User: The target is a metallo-beta-lactamase domain-containing protein from Thermoprotei.

Target sequence: MKIVKFVLSPLHTNCYVIYSNVEAMAIDPGWPQGVEAIVKFLDDLGLKLKFVVATHGHFDHVLGVAKLKELTDFTFLTHVADLPLIKEAHVLARKLFNVSTSEVPEPDSYVVEGSELSLAGVKLKVLETPGHTMGSITLVGEDVAFTGDTLFKGTIGRVDFPHSSSKAMVESLRKLANLPKNTTLYPGHGEHTRLDEELLRNYYLRKALKKL

Starting nanobody, numbered sequentially like the target: QVQLVESGGGLVQAGDSLRLSCAASGRTFSKYDMGWFRQALGKEREFVAVINRNGGVTYYTDSVKGRFTISRDNAKNTVYLQMNSLKPEDTAVYYCARNRNKRGIKPDREEEYKYWGQGTQVTVSS

Structure prediction before any mutation:
């Protein structure tokens, strides 16, 4: 399994492209500008885009989906609890950044805790990790996890929105802490990191787990 | 308008394997998620497994994980359930079902499914 990062959106959202053999998926294509480079990358390598997964429904993780659907075919996946956020994403982008974007298409299918995604025999497992949003998910591979805006290098996701839950975040962080310690974390923003480093040095993670 | 016909059931011993098939009629098979449910005698029908329309996303009830595999062949309008390491607790009538919508929201709820087969009996003796 190979992982490539494209940084999109005014908020510097990490869009990950994952591929194995001739199949690929994209995670959080957050902005319409930049998705043409993703399609060129896929075409240059002869990769078929099978899935697009949103880790959660905030606008900077989903606004590239409509443009990407214009350019190529794929199955759009997310958790249903974030559908209201997805439906409002273009409105919020206009309000906050004064940009006009297309509406985000409805997801083609929904994922839940324990859903498995297959790319040419490589499997990713869905964990429900609510807190930042109630539909937040983490995609877990063998030695990797795509944590969206739940767990970052050096911090955790905000939980001060009306649609957030600090209680759910604590339980979700405990779930992530149970992953293998050598797991590489690919967050929705910033640099990748390792779970063992975050368990040791991430003040906010340690506080949430009551390990301070 | 959609007919689903299960086959491949039978009597087997604990530890054996069995493969169920569900043949679907209609032109829209490849556009819908497909599920397997089962009903043991005297119990409510319970969710077993689901596969999304293109075969890449699967979900299983906990008691069958690692033993059962759902798959589909859209060219043949068929969904399969490979059942390995069968236990007496797997004894049930197995039903194939098609989601009422093109997208399943809660795949383990039978209310999400509009079309059902008549079922095939699987009996696992100890």
């Amino acid at each position: 399994m190979k992982i490539v990062k494209f940084v999109l959106s005014p908020l510097h959202t990490n869009c990950y492209v994952i591929y194995s053999n001739v199949e690929a998926m994209a995670i959080d294509p957050g902005w319409p500008q930049g998705v043409e480079a993703i399609v060129k990358f896929l075409d240059d390598l002869g990769l078929k885009l099978k899935f697009v997964v949103a880790t959660h429904g905030h606008f900077d993780h989903v606004l590239g989906v409509a443009k990407l659907k214009e350019l190529t075919d794929f199955t759009f996946l997310t958790h249903v609890a974030d559908l209201p956020l997805i439906k409002e994403a273009h409105v919020l982008a206009r309000k906050l950044f004064n940009v006009s974007t297309s509406e985000v298409p409805e997801p083609d299918s929904y994922v839940v805790e324990g859903s498995e995604l297959s790319l040419a025999g490589v499997k990713l497992k869905v964990l429900e990790t609510p807190g930042h949003t109630m539909g937040s998910i983490t995609l877990v591979g063998e030695d990797v996890a795509f944590t969206g805006d739940t767990l970052f290098k050096g911090t955790i996701g905000r939980v001060d929105f009306p649609h957030s839950s600090s209680k759910a975040m604590v339980e979700s962080l405990r779930k992530l802490a149970n992953l293998p310690k050598n797991t590489t974390l690919y967050p929705g923003h910033g640099e990748h990191t390792r779970l063992d480093e975050e368990l040791l040095r991430n003040y906010y993670l340690r506080k949430a787990l009551k390990k301070l | 308008q959609v007919q689903l016909v299960e086959s491949g059931g039978g009597l087997v011993q604990a530890g054996d394997s069995l493969r169920l098939s569900c043949a679907a009629s209609g032109r829209t098979f490849s556009k819908y998620d497909m599920g397997w449910f089962r009903q043991a005698l005297g119990k409510e029908r319970e969710f077993v497994a689901v596969i999304n329309r293109n075969g890449g996303v699967t979900y299983y009830t906990d008691s069958v994980k690692g033993r059962f595999t759902i798959s589909r062949d859209n060219a043949k309008n068929t969904v399969y359930l490979q059942m390995n390491s069968l236990k007496p607790e797997d004894t049930a009538v197995y039903y194939c079902a098609r989601n009422r919508n093109k997208r399943g929201i809660k795949p383990d709820r039978e209310e999400e499914y509009k079309y059902w087969g008549q079922g095939t009996q699987v009996t696992v003796s100890s």

All structures and binding outcomes here come from computation rather than measurement.

The first edit is G56→A in the binder's CDR2, where the glycine makes a backbone-to-backbone hydrogen bond with the target's S118. Is it predicted to undermine what the starting design does well?

Reply: Yes, it undermines predicted binding. The mutant has no reliable pose, so its contacts cannot explain why. The starting design remains the parent.

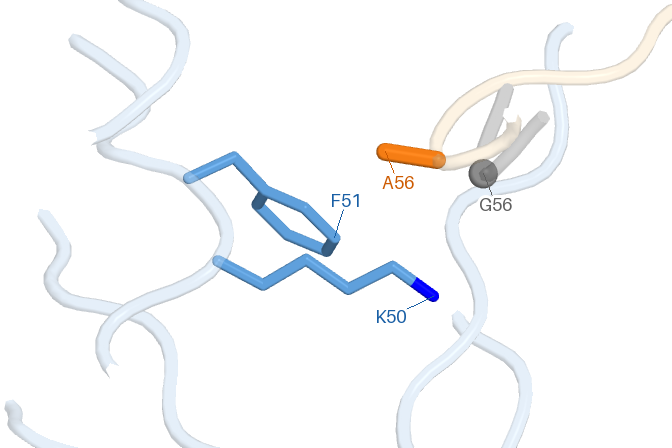
G56→A near the target's K50 and F51, with the old side chain gray, the new one orange and target residues blue. Only one of the repeated predictions is pictured each time, with dashes for its possible hydrogen bonds; the description keeps to bonds found in a majority of the models.

User: I'm deciding whether to order N54→Q. This CDR2 asparagine hydrogen-bonds to the target's T75. Is the mutant expected to bind better or worse than the parent?

Reply: Better; predicted binding improves. Q54 rests against T75 and hydrogen-bonds to the target's S109. The extra methylene probably lets the amide reach farther while adding packing. This becomes the parent.

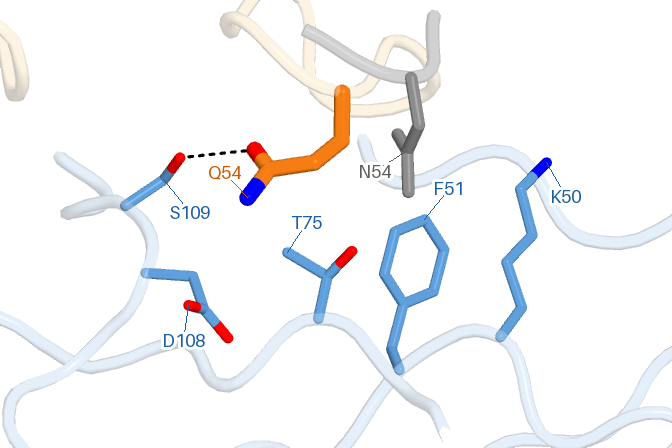
N54→Q with the target's T75, D108 and S109.

User: Next is R53→K/G56→I/Y59→L, all in CDR2. R53 lies against the target's D108, forming a salt bridge and a hydrogen bond to its backbone. G56 pairs with the target's S118 backbone, and Y59 touches its G114 and S115. Say whether this raises predicted binding.

Reply: It does, by a large margin, and all three edits carry forward. K53 keeps only the backbone hydrogen bond, and L59 touches only G114. I56 gives up the S118 bond and nestles against the target's F51 and T75, while the binder's V57 trades the target's F51 for V111. New hydrophobic packing is a plausible reason, but the edits came together and none can take the credit alone.

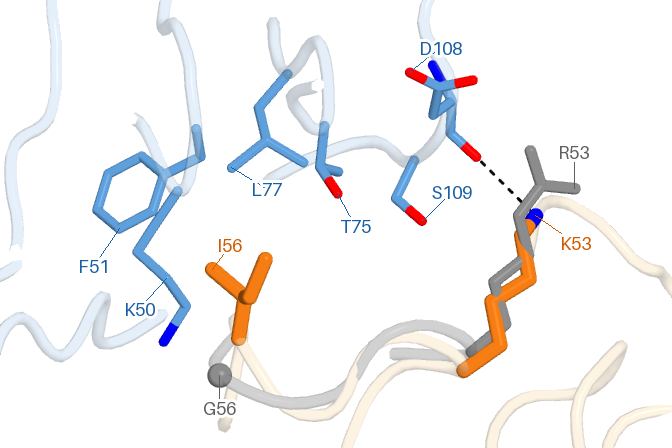
G56→I and R53→K with the target's F51, T75 and D108.

User: T58 in CDR2 makes a backbone-to-backbone hydrogen bond with the target's E116. Does T58→S make the binder less effective in the predictions?

Reply: No; it is modelled as about equally effective. S58 keeps that bond, and threonine's methyl group seems dispensable. The parent retains T58.

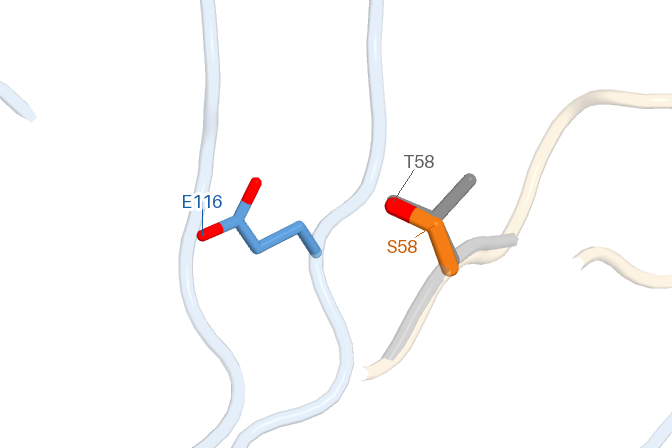
T58→S beside the target's E116.

User: K53 hydrogen-bonds to the backbone of the target's D108. Which better describes K53→E: a stronger predicted binder than the parent, or a weaker one?

Reply: Neither; it is expected to bind about equivalently. E53 has no consistent contact with the target, which suggests that the lysine's bond and positive charge contribute little. K53 stays.

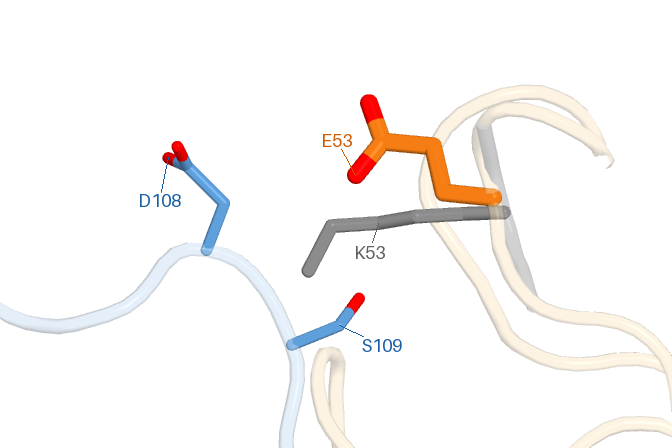
K53→E near the target's D108 and S109.

User: Does T58→L, at the residue paired with the target's E116 backbone, undermine the parent's predicted binding?

Reply: Yes, severely. The E116 pairing disappears, and L58 makes a backbone hydrogen bond to the target's S115 instead. A larger, nonpolar side chain may not fit the original arrangement along this strand. The parent is unchanged.

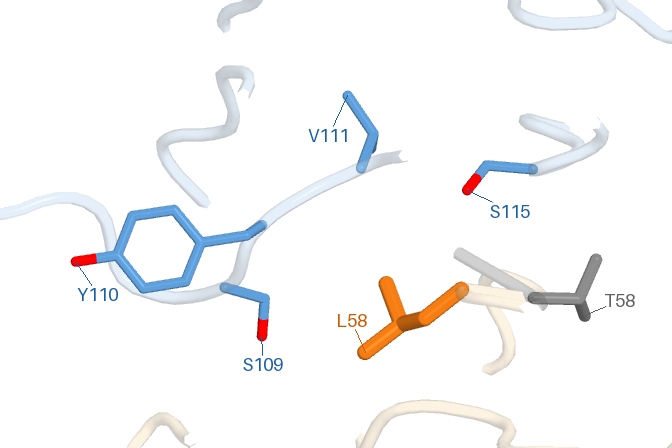
T58→L with the target's Y110, V111 and S115, with the old binder laid onto the new pose.

User: I'm considering an order for T58→P, again replacing the threonine bonded to the target's E116. Should I expect better or worse binding than the parent's?

Reply: Much worse; predicted binding drops, and no dependable pose emerges. Proline lacks a backbone NH and restricts the chain's shape, either of which could disrupt the pairing. T58 stays.

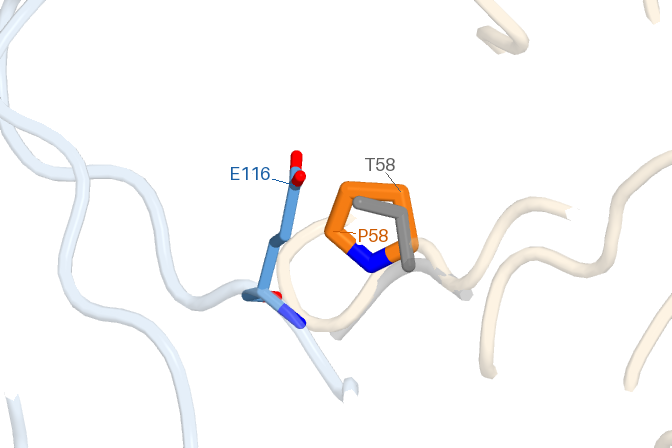
T58→P laid onto the parent's pose, beside the target's E116.

User: V57 in CDR2 sits against the target's L77, V111 and L117. Say whether V57→P raises computed binding.

Reply: It doesn't; it lowers it sharply, and the binder cannot be placed with confidence. Valine suits that hydrophobic patch, whereas proline probably fits it poorly and distorts the backbone next to T58. The parent keeps V57.

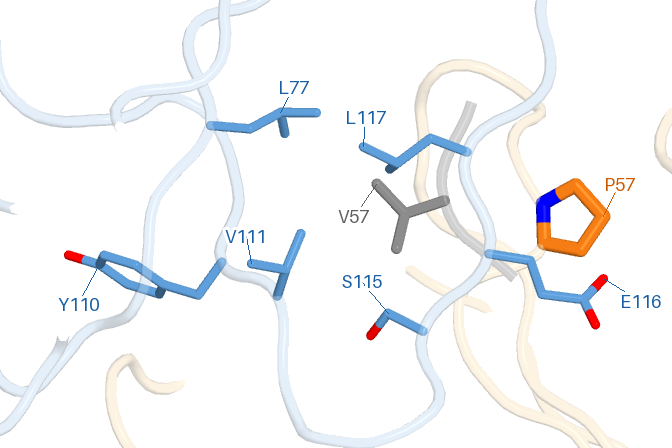
V57→P laid onto the parent's pose, with the target's L77, V111 and L117.

User: In CDR3, R103 forms a salt bridge with the target's E106, hydrogen-bonds to its P107 backbone and leans on its Y110. Does R103→E render the binder less effective in the model?

Reply: No; predicted binding is about the same. E103 retains only the Y110 contact. The lost polar interactions may be exposed to water, which would make them worth little. R103 remains.

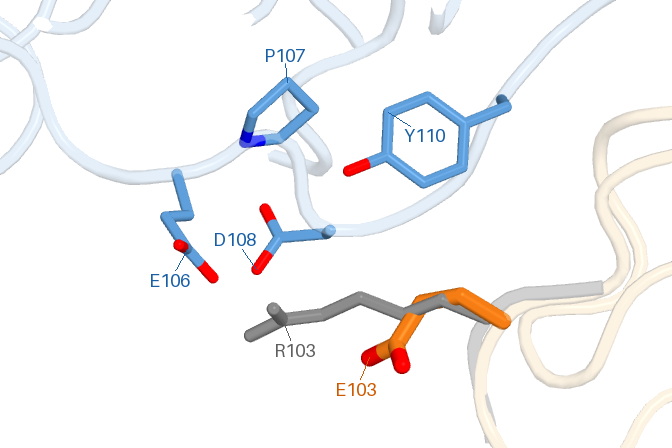
R103→E with the target's E106, P107 and Y110.

User: The binder's I56 packs against the target's F51 and T75. Is I56→P predicted to be a stronger binder or a weaker one?

Reply: A far weaker one, with no convincing modelled pose. Proline likely removes isoleucine's reach toward F51 while constraining the loop. The edit is dropped.

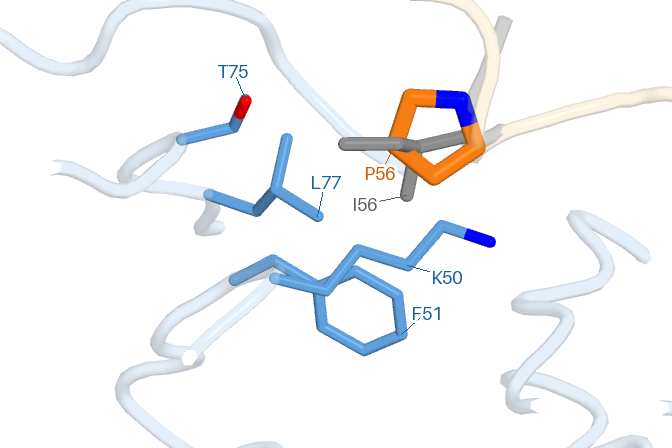
I56→P near the target's F51 and T75.

User: Does I56→T undermine what the parent achieves with isoleucine against the target's F51 and T75?

Reply: Yes, predicted binding falls a long way. T56 still touches F51 and now meets the target's K50, but loses T75. Threonine branches like isoleucine yet is smaller and polar, so hydrophobic bulk seems to matter here. I56 stays.

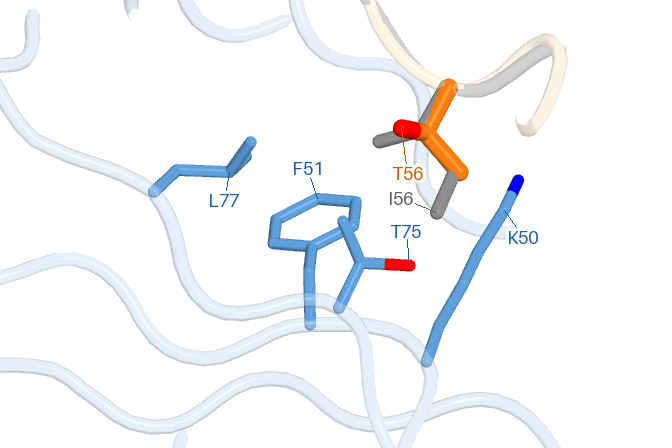
I56→T with the target's K50, F51 and T75.

User: I'm weighing P107→L. This CDR3 proline rests on the target's V112. Is the mutant expected to bind better or worse?

Reply: Worse; predicted binding drops. L107 makes no lasting target contact, and a new backbone hydrogen bond between the binder's I56 and the target's S118 does not compensate. Proline's rigidity may hold CDR3 against V112. The parent keeps it.

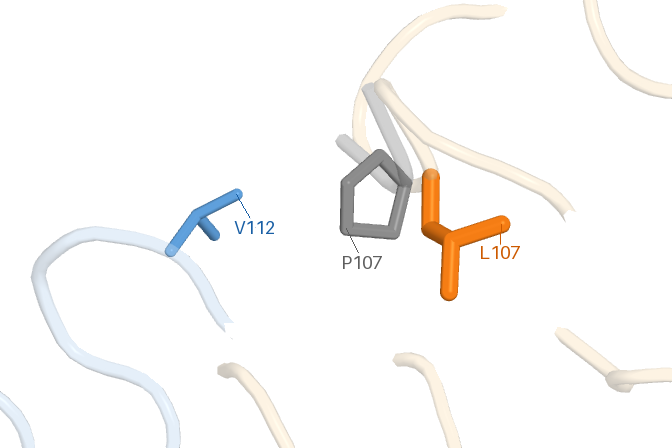
P107→L near the target's V112.

User: Now K53→W/L59→Y/I105→L. K53 bonds to the target's D108 backbone, L59 touches its G114, and I105 in CDR3 contacts its V80. Say whether this raises predicted binding.

Reply: It doesn't; it lowers it greatly. Yet W53 keeps the D108 bond and adds one to the target's S109, Y59 still touches G114, and L105 still meets V80. These contacts don't explain the loss, and no single edit can be blamed. None carries forward.

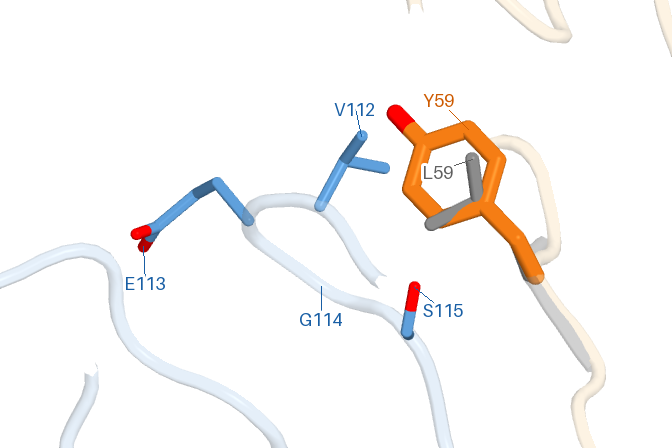
L59→Y with the target's V112, E113, G114 and S115.

User: Does T58→H, at the threonine paired with the target's E116 backbone, make the binder less effective in the predictions?

Reply: Yes, predicted to be far less effective, even though H58 preserves the pairing. That bond alone is evidently insufficient. With serine tolerated and leucine, proline and histidine all costly, this position seems to favor a small, hydroxyl-bearing side chain. T58 stays.

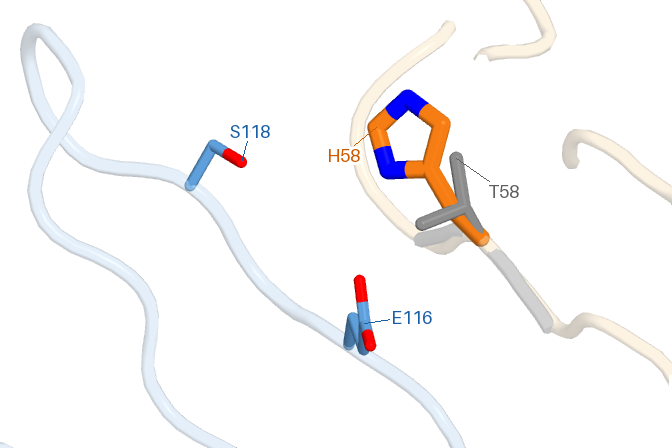
T58→H with the target's E116 and S118.

User: G104 in CDR3 only grazes the target's Y110. Which better describes G104→S: a stronger predicted binder than the parent, or a weaker one?

Reply: A stronger one in the model, and it becomes the parent. S104 also just brushes Y110, so its contacts don't account for the gain. Replacing a flexible glycine might steady the loop.

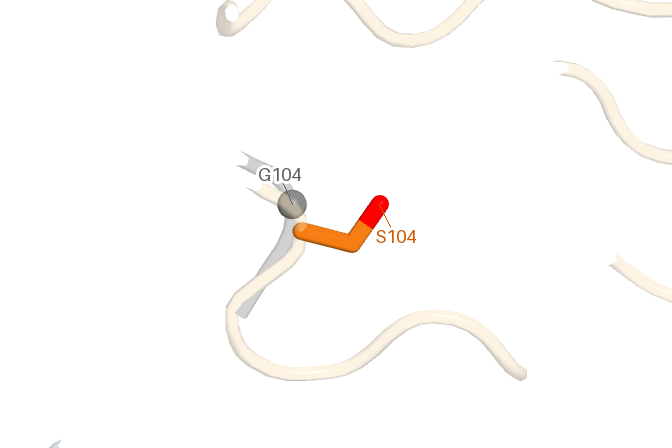
G104→S, with no target residue close enough to be drawn.

User: Consider Q54→I/T58→S/I105→L. Q54 touches the target's T75 and bonds to its S109, T58 pairs with its E116, and I105 lies against its V80 and Y110. Does this undermine the parent's predicted binding?

Reply: Yes, heavily, and no trustworthy pose remains. T58→S alone was neutral in an earlier parent, so suspicion falls on the other edits. I54 cannot make glutamine's side-chain hydrogen bond, and I105→L has appeared in another much weaker mutant, but neither edit was tested alone. The parent stands.

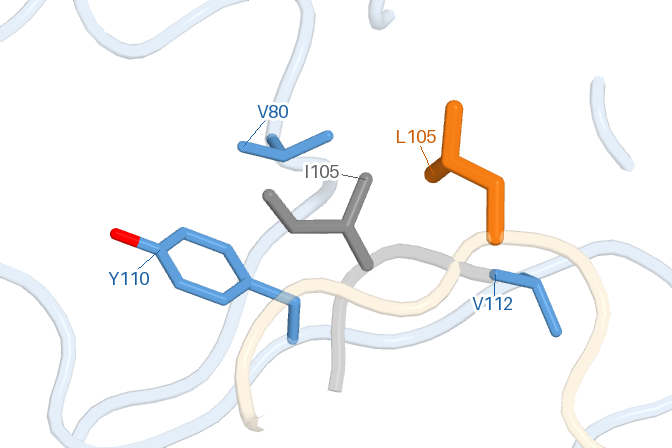
I105→L with the target's V80, Y110 and V112.

User: Which design comes out best overall?

Reply: The one carrying R53→K/N54→Q/G56→I/Y59→L/G104→S. It is predicted to bind far better than the start, and its modelled interface is confident.

Final sequence: QVQLVESGGGLVQAGDSLRLSCAASGRTFSKYDMGWFRQALGKEREFVAVINKQGIVTLYTDSVKGRFTISRDNAKNTVYLQMNSLKPEDTAVYYCARNRNKRSIKPDREEEYKYWGQGTQVTVSS

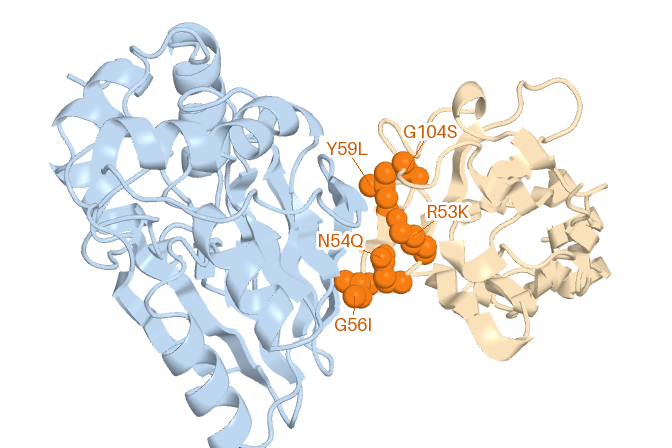
The final complex, with the target pale blue, the binder pale orange and side chains that differ from the start as orange spheres.

User: What does this target want from a binder?

Reply: The predictions favor an interface carried by CDR2 positions 54 to 58. They prefer glutamine at 54, reaching the target's T75 and S109, and a bulky hydrophobic residue such as isoleucine at 56, against its F51 and T75. Valine at 57 suits the patch formed by the target's L77, V111 and L117. Position 58 does best with threonine or serine, its backbone paired with the target's E116.

In CDR3, they favor serine over glycine at 104 and proline at 107, against the target's V112. Isoleucine at 105, against the target's V80 and Y110, is the cautious choice, though the evidence is indirect.

Positive charge at binder positions 53 and 103 seems optional despite the target's nearby acidic residues, since reversing either changes predicted binding little. The predictions argue against proline at 56, 57 or 58, alanine or threonine at 56, large side chains at 58, and leucine at 107.